Client: My target is a DUF465 domain-containing protein from Alphaproteobacteria, possibly just one domain of it: MVAYDEGAEDFYYGGYAMSLEEMIDELKTKHQALEAAIDEQIHRPHPDDIEIASLKKQKLRIKDEIATITNQ

My starting binder is an antibody Fv: VH: QVQLVQSGAEMKKPGSSVKVSCKASGGTFSRYIFDWVRQAPGQGLEWMGGIYPRRDSTKYAEKFQGRLTITADRATNTAYMELSSLRFEDTAIYYCARAFGPLGLSGTLGYWGQGTLVTVSS VL: DIVMTQSPLSLPVTPGEPASISCRSNQSLLDKNGIAELNWYLQRPGQSPQVLIYFGSLRFPGVPDRFSGSGSGTDFTLKISRVEAEDVGVYYCMQGLDGPYTFGPGTKVDIK

Predicted structure:
């Protein structure tokens, strides 16, 4: 992977300039938050299967976006 | 522990400017978006704008465009807002807030300063 | 701008009883990954706001499990399973999807 200098190439997320590496870190942070939410749901006395399935679908979409950005 | 400490209350006249500071601790300052939100007396919350200090990238709500400048000083871990051409209706408590996490959680105002009362009166 | 509304605007409660607050947006709050950029904040009297819920349903670290968020798209609900005296204050929903970020008008929760 070619490392980007923060000032050499800008991408935009939420209207803020960022590097490609920052975009990937952003998506990984969202993925981690969804993993924690799924784990919390699973450990409830009455897990919500519909919510868990929704969270898993969101997590998969993020994983696919990371793969697209990195050509993997 | 994340902490945001704002500058003290300000008494201003119409037409003047105010600059409010927000000193952050408990994290890597440049990696988080800092937002400014105000609250007029007895009213709700109004987002004004934000800054990503690592890139010096800013966003402003359209109603403040031209009057609001948001800056960040990475050497002192301090974000600033400056609101010019003050009007009576700019009387409010001004809050700074730091995003919960790096950019992926930037739409969540996770940590808030104590607020700075700015009173605009003649 | 995305317009946020809340109901009720005033909610008297009895400690120990459940409470429910509705928030609606005039546009979908789902991002391209299907994540709702909807937050809930509590502002206790004389205090700064504090985040309770993010992504529509996720509790911020340290928030008691009596608070829960649900909903999708344009229609969201905050529930308090058993109201405590410390829960009084104004509850705001906020969309963090698109600038300018916008808040609902707030729901003032008070003890009867």
């Amino acid at each position: 992977m070619v490392a980007y200098d923060e000032g050499a190439e800008d991408f935009y997320y939420g209207g803020y300039a960022m590097s490609l590496e920052e975009m990937i870190d952003e998506l990984k942070t969202k993925h981690q938050a969804l993993e924690a939410a799924i784990d919390e749901q699973i450990h409830r006395p009455h897990p919500d299967d519909i919510e868990i399935a929704s969270l898993k679908k969101q997590k998969l979409r993020i994983k696919d976006e990371i793969a697209t950005i990195t050509n993997q | 522990q994340v902490q945001l400490v704002q500058s003290g209350a300000e008494m201003k006249k119409p037409g003047s400017s105010v600059k409010v500071s927000c000193k952050a601790s408990g994290g890597t300052f440049s990696r988080y978006i800092f937002d400014w939100v105000r609250q007029a007396p007895g009213q709700g919350l109004e987002w004004m704008g934000g800054i990503y200090p690592r890139r010096d990238s800013t966003k402003y709500a359209e109603k403040f465009q031209g009057r609001l400048t948001i800056t960040a000083d990475r050497a002192t871990n301090t974000a600033y807002m400056e609101l010019s051409s003050l009007r009576f209706e700019d009387t409010a408590i001004y809050y700074c807030a730091r995003a919960f996490g790096p950019l992926g959680l930037s739409g969540t105002l996770g940590y808030w300063g104590q607020g700075t009362l700015v009173t605009v009166s003649s | 701008d995305i317009v946020m509304t809340q109901s009720p605007l005033s909610l008297p409660v009895t400690p120990g009883e459940p409470a429910s607050i509705s928030c609606r947006s005039n546009q979908s709050l789902l991002d391209k990954n299907g994540i709702a950029e909807l937050n809930w904040y509590l502002q206790r009297p004389g205090q700064s706001p504090q985040v309770l819920i993010y992504f529509g349903s996720l509790r911020f670290p340290g928030v008691p499990d009596r608070f829960s968020g649900s909903g999708s798209g344009t229609d969201f609900t905050l529930k308090i399973s058993r109201v405590e005296a410390e829960d009084v204050g104004v509850y705001y929903c906020m969309q963090g999807l698109d600038g300018p970020y916008t808040f609902g008008p707030g729901t003032k929760v008070d003890i009867k």

How does it sit?

Consultant: All structures and binding outcomes here are computed predictions, not measurements. Numbering is sequential along each chain, with HC and LC marking the binder's heavy and light chains.

The HC covers the target's loop around Tyr16 and the helix beyond, where HC Arg54 and Arg55 pair with target Glu22. The LC lies along the helices, forming salt bridges with target Lys30, Glu40 and Glu65.

Client: What does HC S57M/T58F do? In CDR-H2, Ser57 rests on target Tyr16 and hydrogen-bonds to the target's Ala17 backbone, while Thr58 only grazes Tyr16.

Consultant: Computed binding holds about level, so the starting design stays. HC Met57 lies against both target residues, and HC Phe58 remains peripheral. Added packing may offset the lost hydrogen bond.

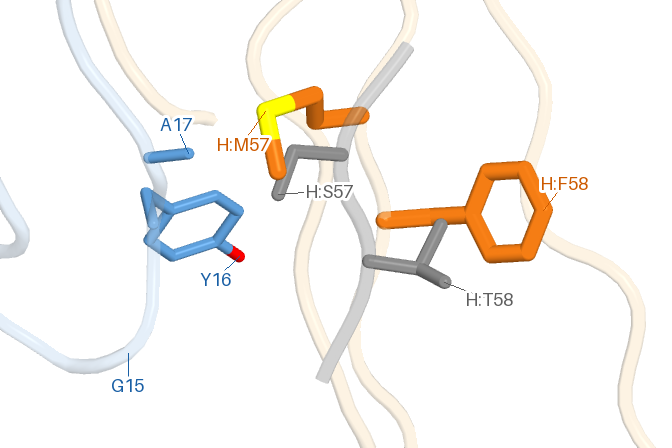
HC S57M/T58F near target Tyr16 and Ala17, with old side chains gray, new ones orange and target residues blue. These views use one predicted model apiece and draw its polar contacts as dashes; the description keeps to bonds found in a majority of the models.

Client: And HC R55Y with LC K32S? HC Arg55 forms salt bridges with target Asp10 and Glu22 and touches Met18 and Ser19; LC Lys32 pairs with target Glu65.

Consultant: Computed binding goes down, and the candidate has no reliable placement. Removing two positive charges that face acidic residues is a plausible cause, though their effects cannot be separated.

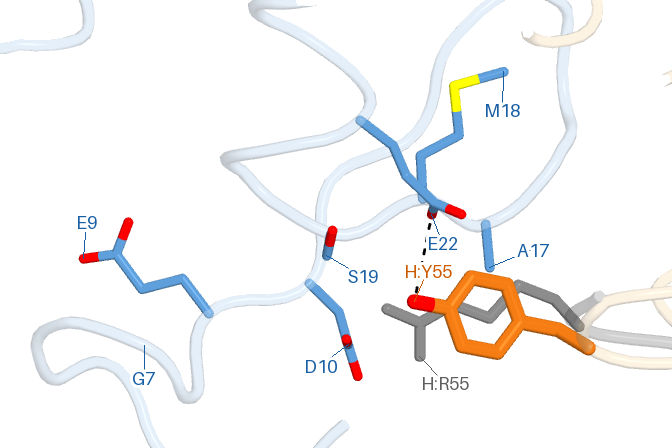
HC R55Y beside target Asp10, Met18 and Glu22.

Client: Suppose HC R55Y comes with LC I35F instead? Ile35, in CDR-L1, sits against target Gln58 and Ile62.

Consultant: Computed binding falls sharply, again without a trustworthy pose. The arginine's salt bridges are gone, and phenylalanine may be too bulky beside the helix.

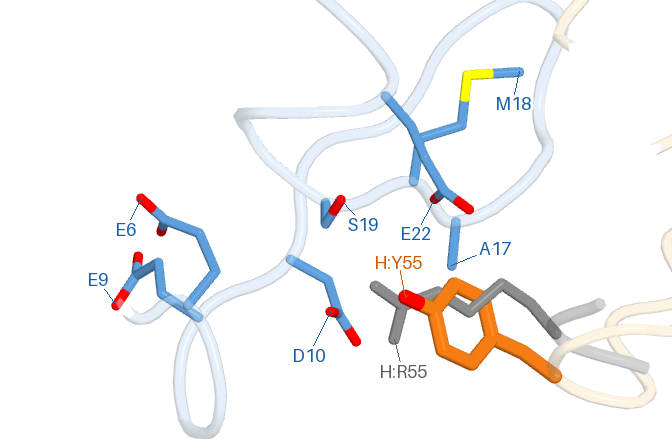
HC R55Y with target Glu9, Asp10 and Glu22.

Client: What about HC R55L with LC G34N/S57N? LC Gly34 brushes target Gln58 and Arg61, and LC Ser57 hydrogen-bonds to target Glu51.

Consultant: There is a large drop in computed binding, and the new contacts are too uncertain to describe. Leucine cannot replace arginine's charge, although either asparagine could also contribute.

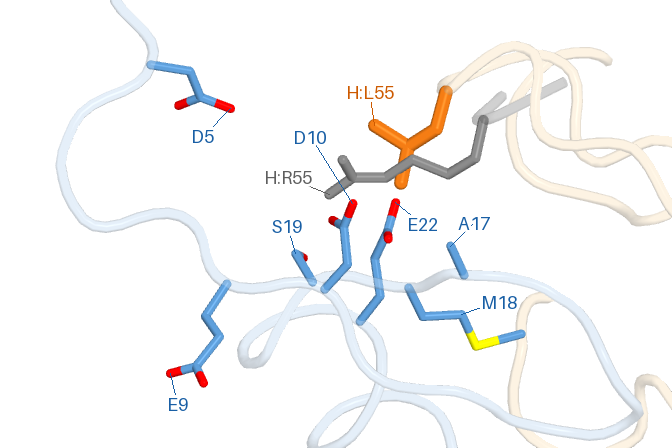
HC R55L near target Asp10, Ser19 and Glu22.

Client: How does LC I35V/L97F fare? Ile35 touches target Gln58 and Ile62, whereas Leu97, in CDR-L3, has no stable target contact.

Consultant: Computed binding goes up, making this the best design so far, and both substitutions carry forward. LC Val35 keeps only target Gln58, and LC Phe97 finds no steady partner. HC Lys59 gains target Gly14, while HC Arg54 stops packing against target Glu22. These contacts do not readily explain the gain.

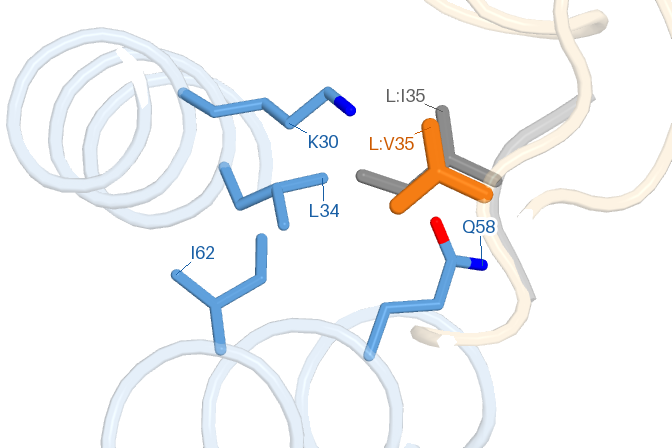
LC I35V beside target Gln58 and Ile62.

Client: On that background, what about HC G104Y? This CDR-H3 glycine lightly touches target Glu26 and Lys30.

Consultant: It lowers computed binding. The tyrosine reaches target Tyr13, Met23, Glu26 and Leu27 and makes a backbone hydrogen bond to Glu26. More contact is not enough; perhaps the loop needs glycine's flexibility or small size.

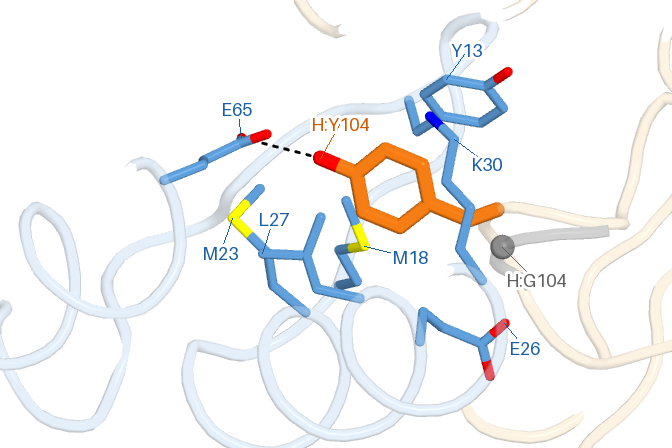
HC G104Y among target Tyr13, Met23, Glu26 and Leu27.

Client: LC Asp31 forms a salt bridge with target Lys30. What happens with D31S?

Consultant: Computed binding goes down. Serine makes no lasting target contact, suggesting that the negative charge matters even with LC Glu37 available to the same lysine.

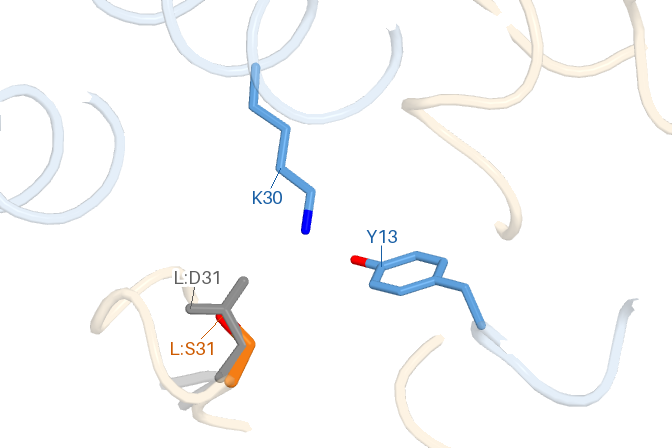
LC D31S near target Tyr13 and Lys30.

Client: And LC R59Q? This CDR-L2 arginine pairs with target Glu40 but also sits near target Arg44.

Consultant: Computed binding is essentially unchanged, so arginine stays. Glutamine merely grazes target Arg44, and HC Lys59 loses target Gly14. Giving up an attraction and a repulsion together may roughly cancel out.

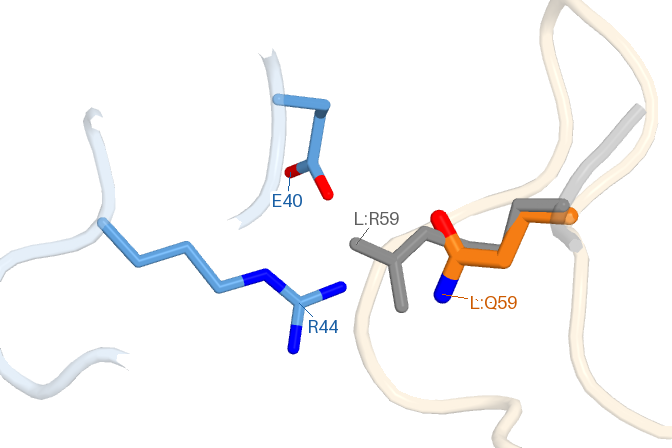
LC R59Q with target Glu40 and Arg44.

Client: What about HC R55G/S57L with LC D31F? HC Arg55 pairs with target Asp10 and Glu22, HC Ser57 bonds to target Ala17, and LC Asp31 pairs with target Lys30.

Consultant: Computed binding goes far down, with no dependable pose. Stripping salt bridges from both chains probably removes two anchors at once.

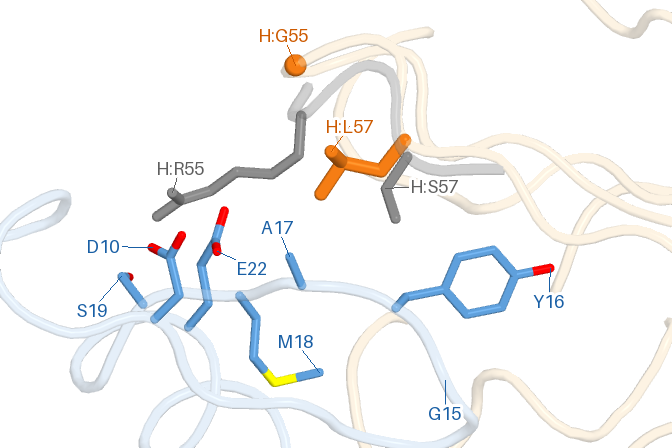
HC R55G/S57L laid onto the earlier pose, near target Asp10, Ala17 and Glu22.

Client: Consider HC G50A/L103M with LC S57G. HC Gly50 skims target Tyr16, HC Leu103 lies against target Met18 and Glu26, and LC Ser57 bonds to target Glu51.

Consultant: This candidate's computed binding goes down. HC Ala50 and Met103 make only glancing contacts, and LC Gly57 loses the hydrogen bond. HC Ser57, Arg55 and Lys59 each also lose a contact with the target's loop. Several small losses may add up.

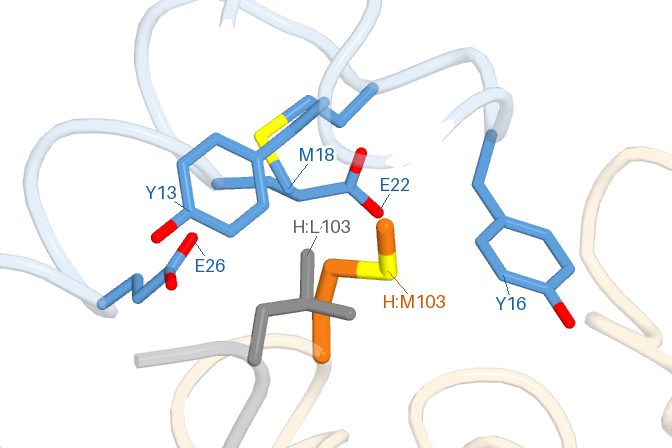
HC L103M near target Tyr16, Met18 and Glu26.

Client: What of HC Y52R/L103M with LC N33T? Besides that same leucine, it replaces HC Tyr52, which touches target Tyr16 and hydrogen-bonds to target Glu22, and LC Asn33, which touches target Arg61 and Ile62 and bonds to target Glu65.

Consultant: Computed binding declines. HC Arg52 forms a salt bridge with target Glu22 but leaves Tyr16, and HC Met103 lies along target Glu22, Asp25 and Glu26. LC Thr33 keeps the packing without the hydrogen bond. The new charge pair apparently cannot cover the losses.

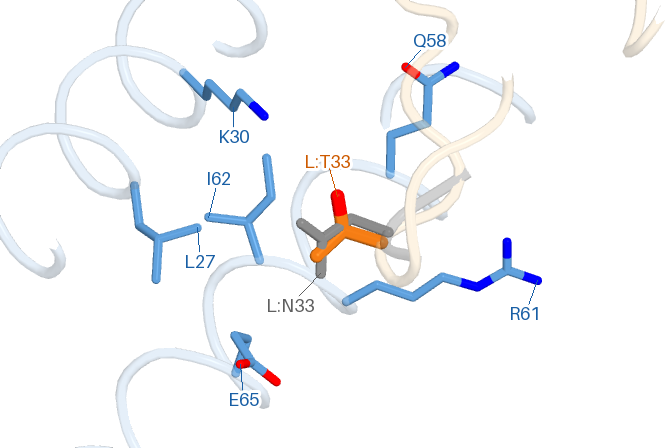
LC N33T beside target Arg61, Ile62 and Glu65.

Client: How about HC S57R/T108V with LC G96S? HC Ser57 bonds to the target's Ala17 backbone; the other two, in the CDR3 loops, have no steady target contact.

Consultant: Computed binding rises, and all three join the best design so far. HC Arg57 packs against target Tyr16 and Met18, while the other two still lack partners. HC Leu103 gains target Ala17, and LC Asn33 bonds to the target's Arg61 backbone, although HC Tyr52 and Arg54 let go of target Glu22. Arginine's long chain and flat end may suit the loop's ring and methionine, but no single substitution can be credited.

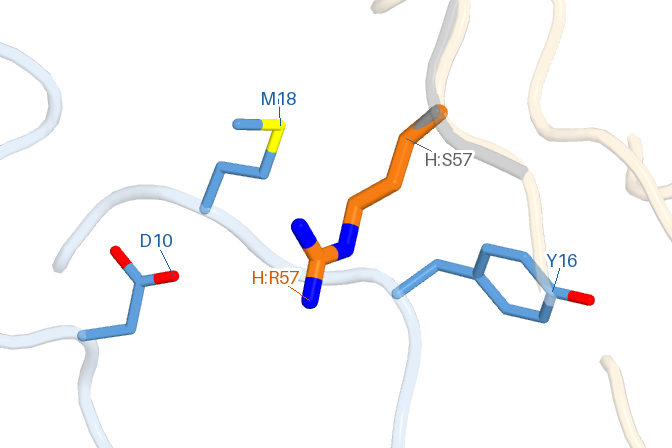
HC S57R near target Tyr16 and Met18, with the old binder laid onto the new pose.

Client: HC Leu103 now touches target Tyr16, Ala17, Glu22 and Glu26. What does L103G do?

Consultant: It brings computed binding down. Glycine only brushes target Asp25 and Glu26, and the binder shifts. Despite some new polar contacts, HC Tyr52 loses target Tyr16, and LC Glu37 nears the like-charged target Glu26. Leucine probably braces the binder between loop and helix.

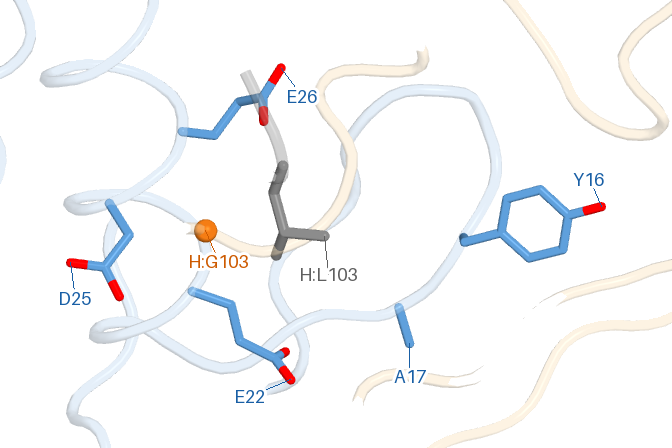
HC L103G with target Tyr16, Asp25 and Glu26.

Client: And HC F100G? This CDR-H3 phenylalanine has no consistent contact with the target.

Consultant: Computed binding goes up, and the substitution is kept. Glycine has no steady contact either, but HC Tyr52 regains its hydrogen bond to target Glu22, and LC Leu58 adds packing against target Ala33. The effect looks indirect: removing the ring may let nearby loops settle.

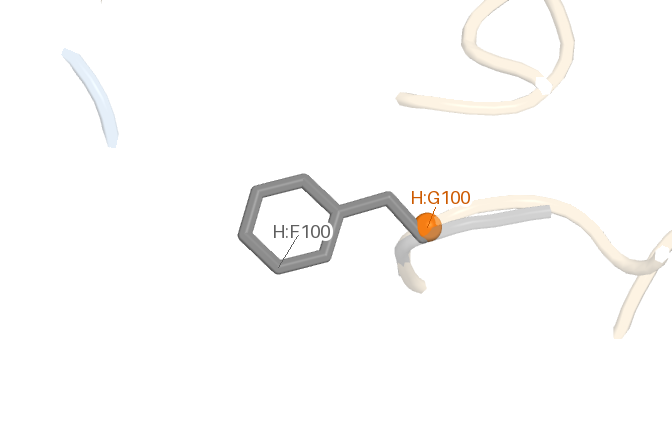
HC F100G, with no target residue close enough to be drawn.

Client: What about LC S57H/Y101A? Ser57 bonds to target Glu51, and Tyr101, in CDR-L3, has no stable target contact.

Consultant: Computed binding drops steeply. LC His57 keeps the hydrogen bond and LC Ala101 touches target Tyr13, so the contacts do not explain it. The tyrosine might support the binder's own structure, or histidine might fit poorly.

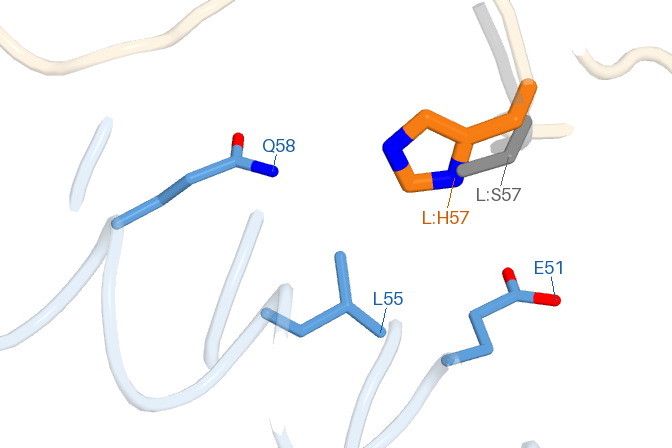
LC S57H beside target Glu51, Leu55 and Gln58.

Client: Which design is best overall?

Consultant: The one carrying HC S57R/F100G/T108V and LC I35V/G96S/L97F. Its computed binding is far above the starting design's, and its interface is predicted with confidence: VH: QVQLVQSGAEMKKPGSSVKVSCKASGGTFSRYIFDWVRQAPGQGLEWMGGIYPRRDRTKYAEKFQGRLTITADRATNTAYMELSSLRFEDTAIYYCARAGGPLGLSGVLGYWGQGTLVTVSS VL: DIVMTQSPLSLPVTPGEPASISCRSNQSLLDKNGVAELNWYLQRPGQSPQVLIYFGSLRFPGVPDRFSGSGSGTDFTLKISRVEAEDVGVYYCMQSFDGPYTFGPGTKVDIK

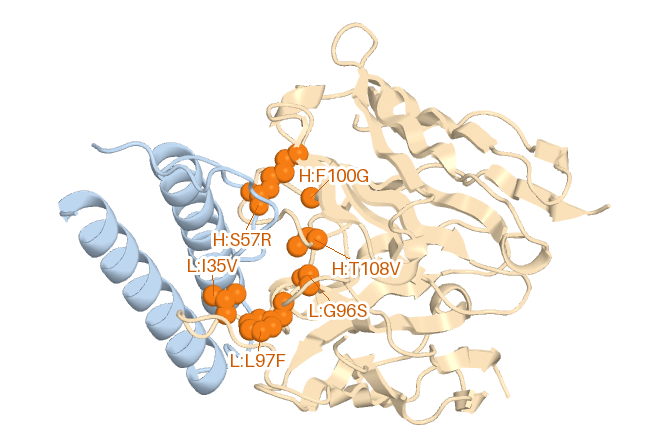
The whole final complex, with the target pale blue, the binder pale orange and side chains that differ from the start as orange spheres.

Client: What does this target want from a binder?

Consultant: The predictions favor packing around target Tyr16 and Met18, supplied by HC Ile33, Tyr52, Arg57, Lys59 and Leu103. They also favor complementary charges: HC Arg55 against target Glu22, LC Asp31 and Glu37 against target Lys30, and LC Lys32 against target Glu65. Small polar side chains at LC 33 and 57 provide hydrogen bonds to target Glu65 and Glu51, and glycine is preferred to the aromatics compared at HC 100 and 104.

They argue against removing the charge at LC 31 or the side chain at HC 103. Replacing HC Arg55 also looks risky, since computed binding falls in every candidate that does so, though always alongside other substitutions. Similar caution, on thinner evidence, applies to LC Ser57 and Tyr101.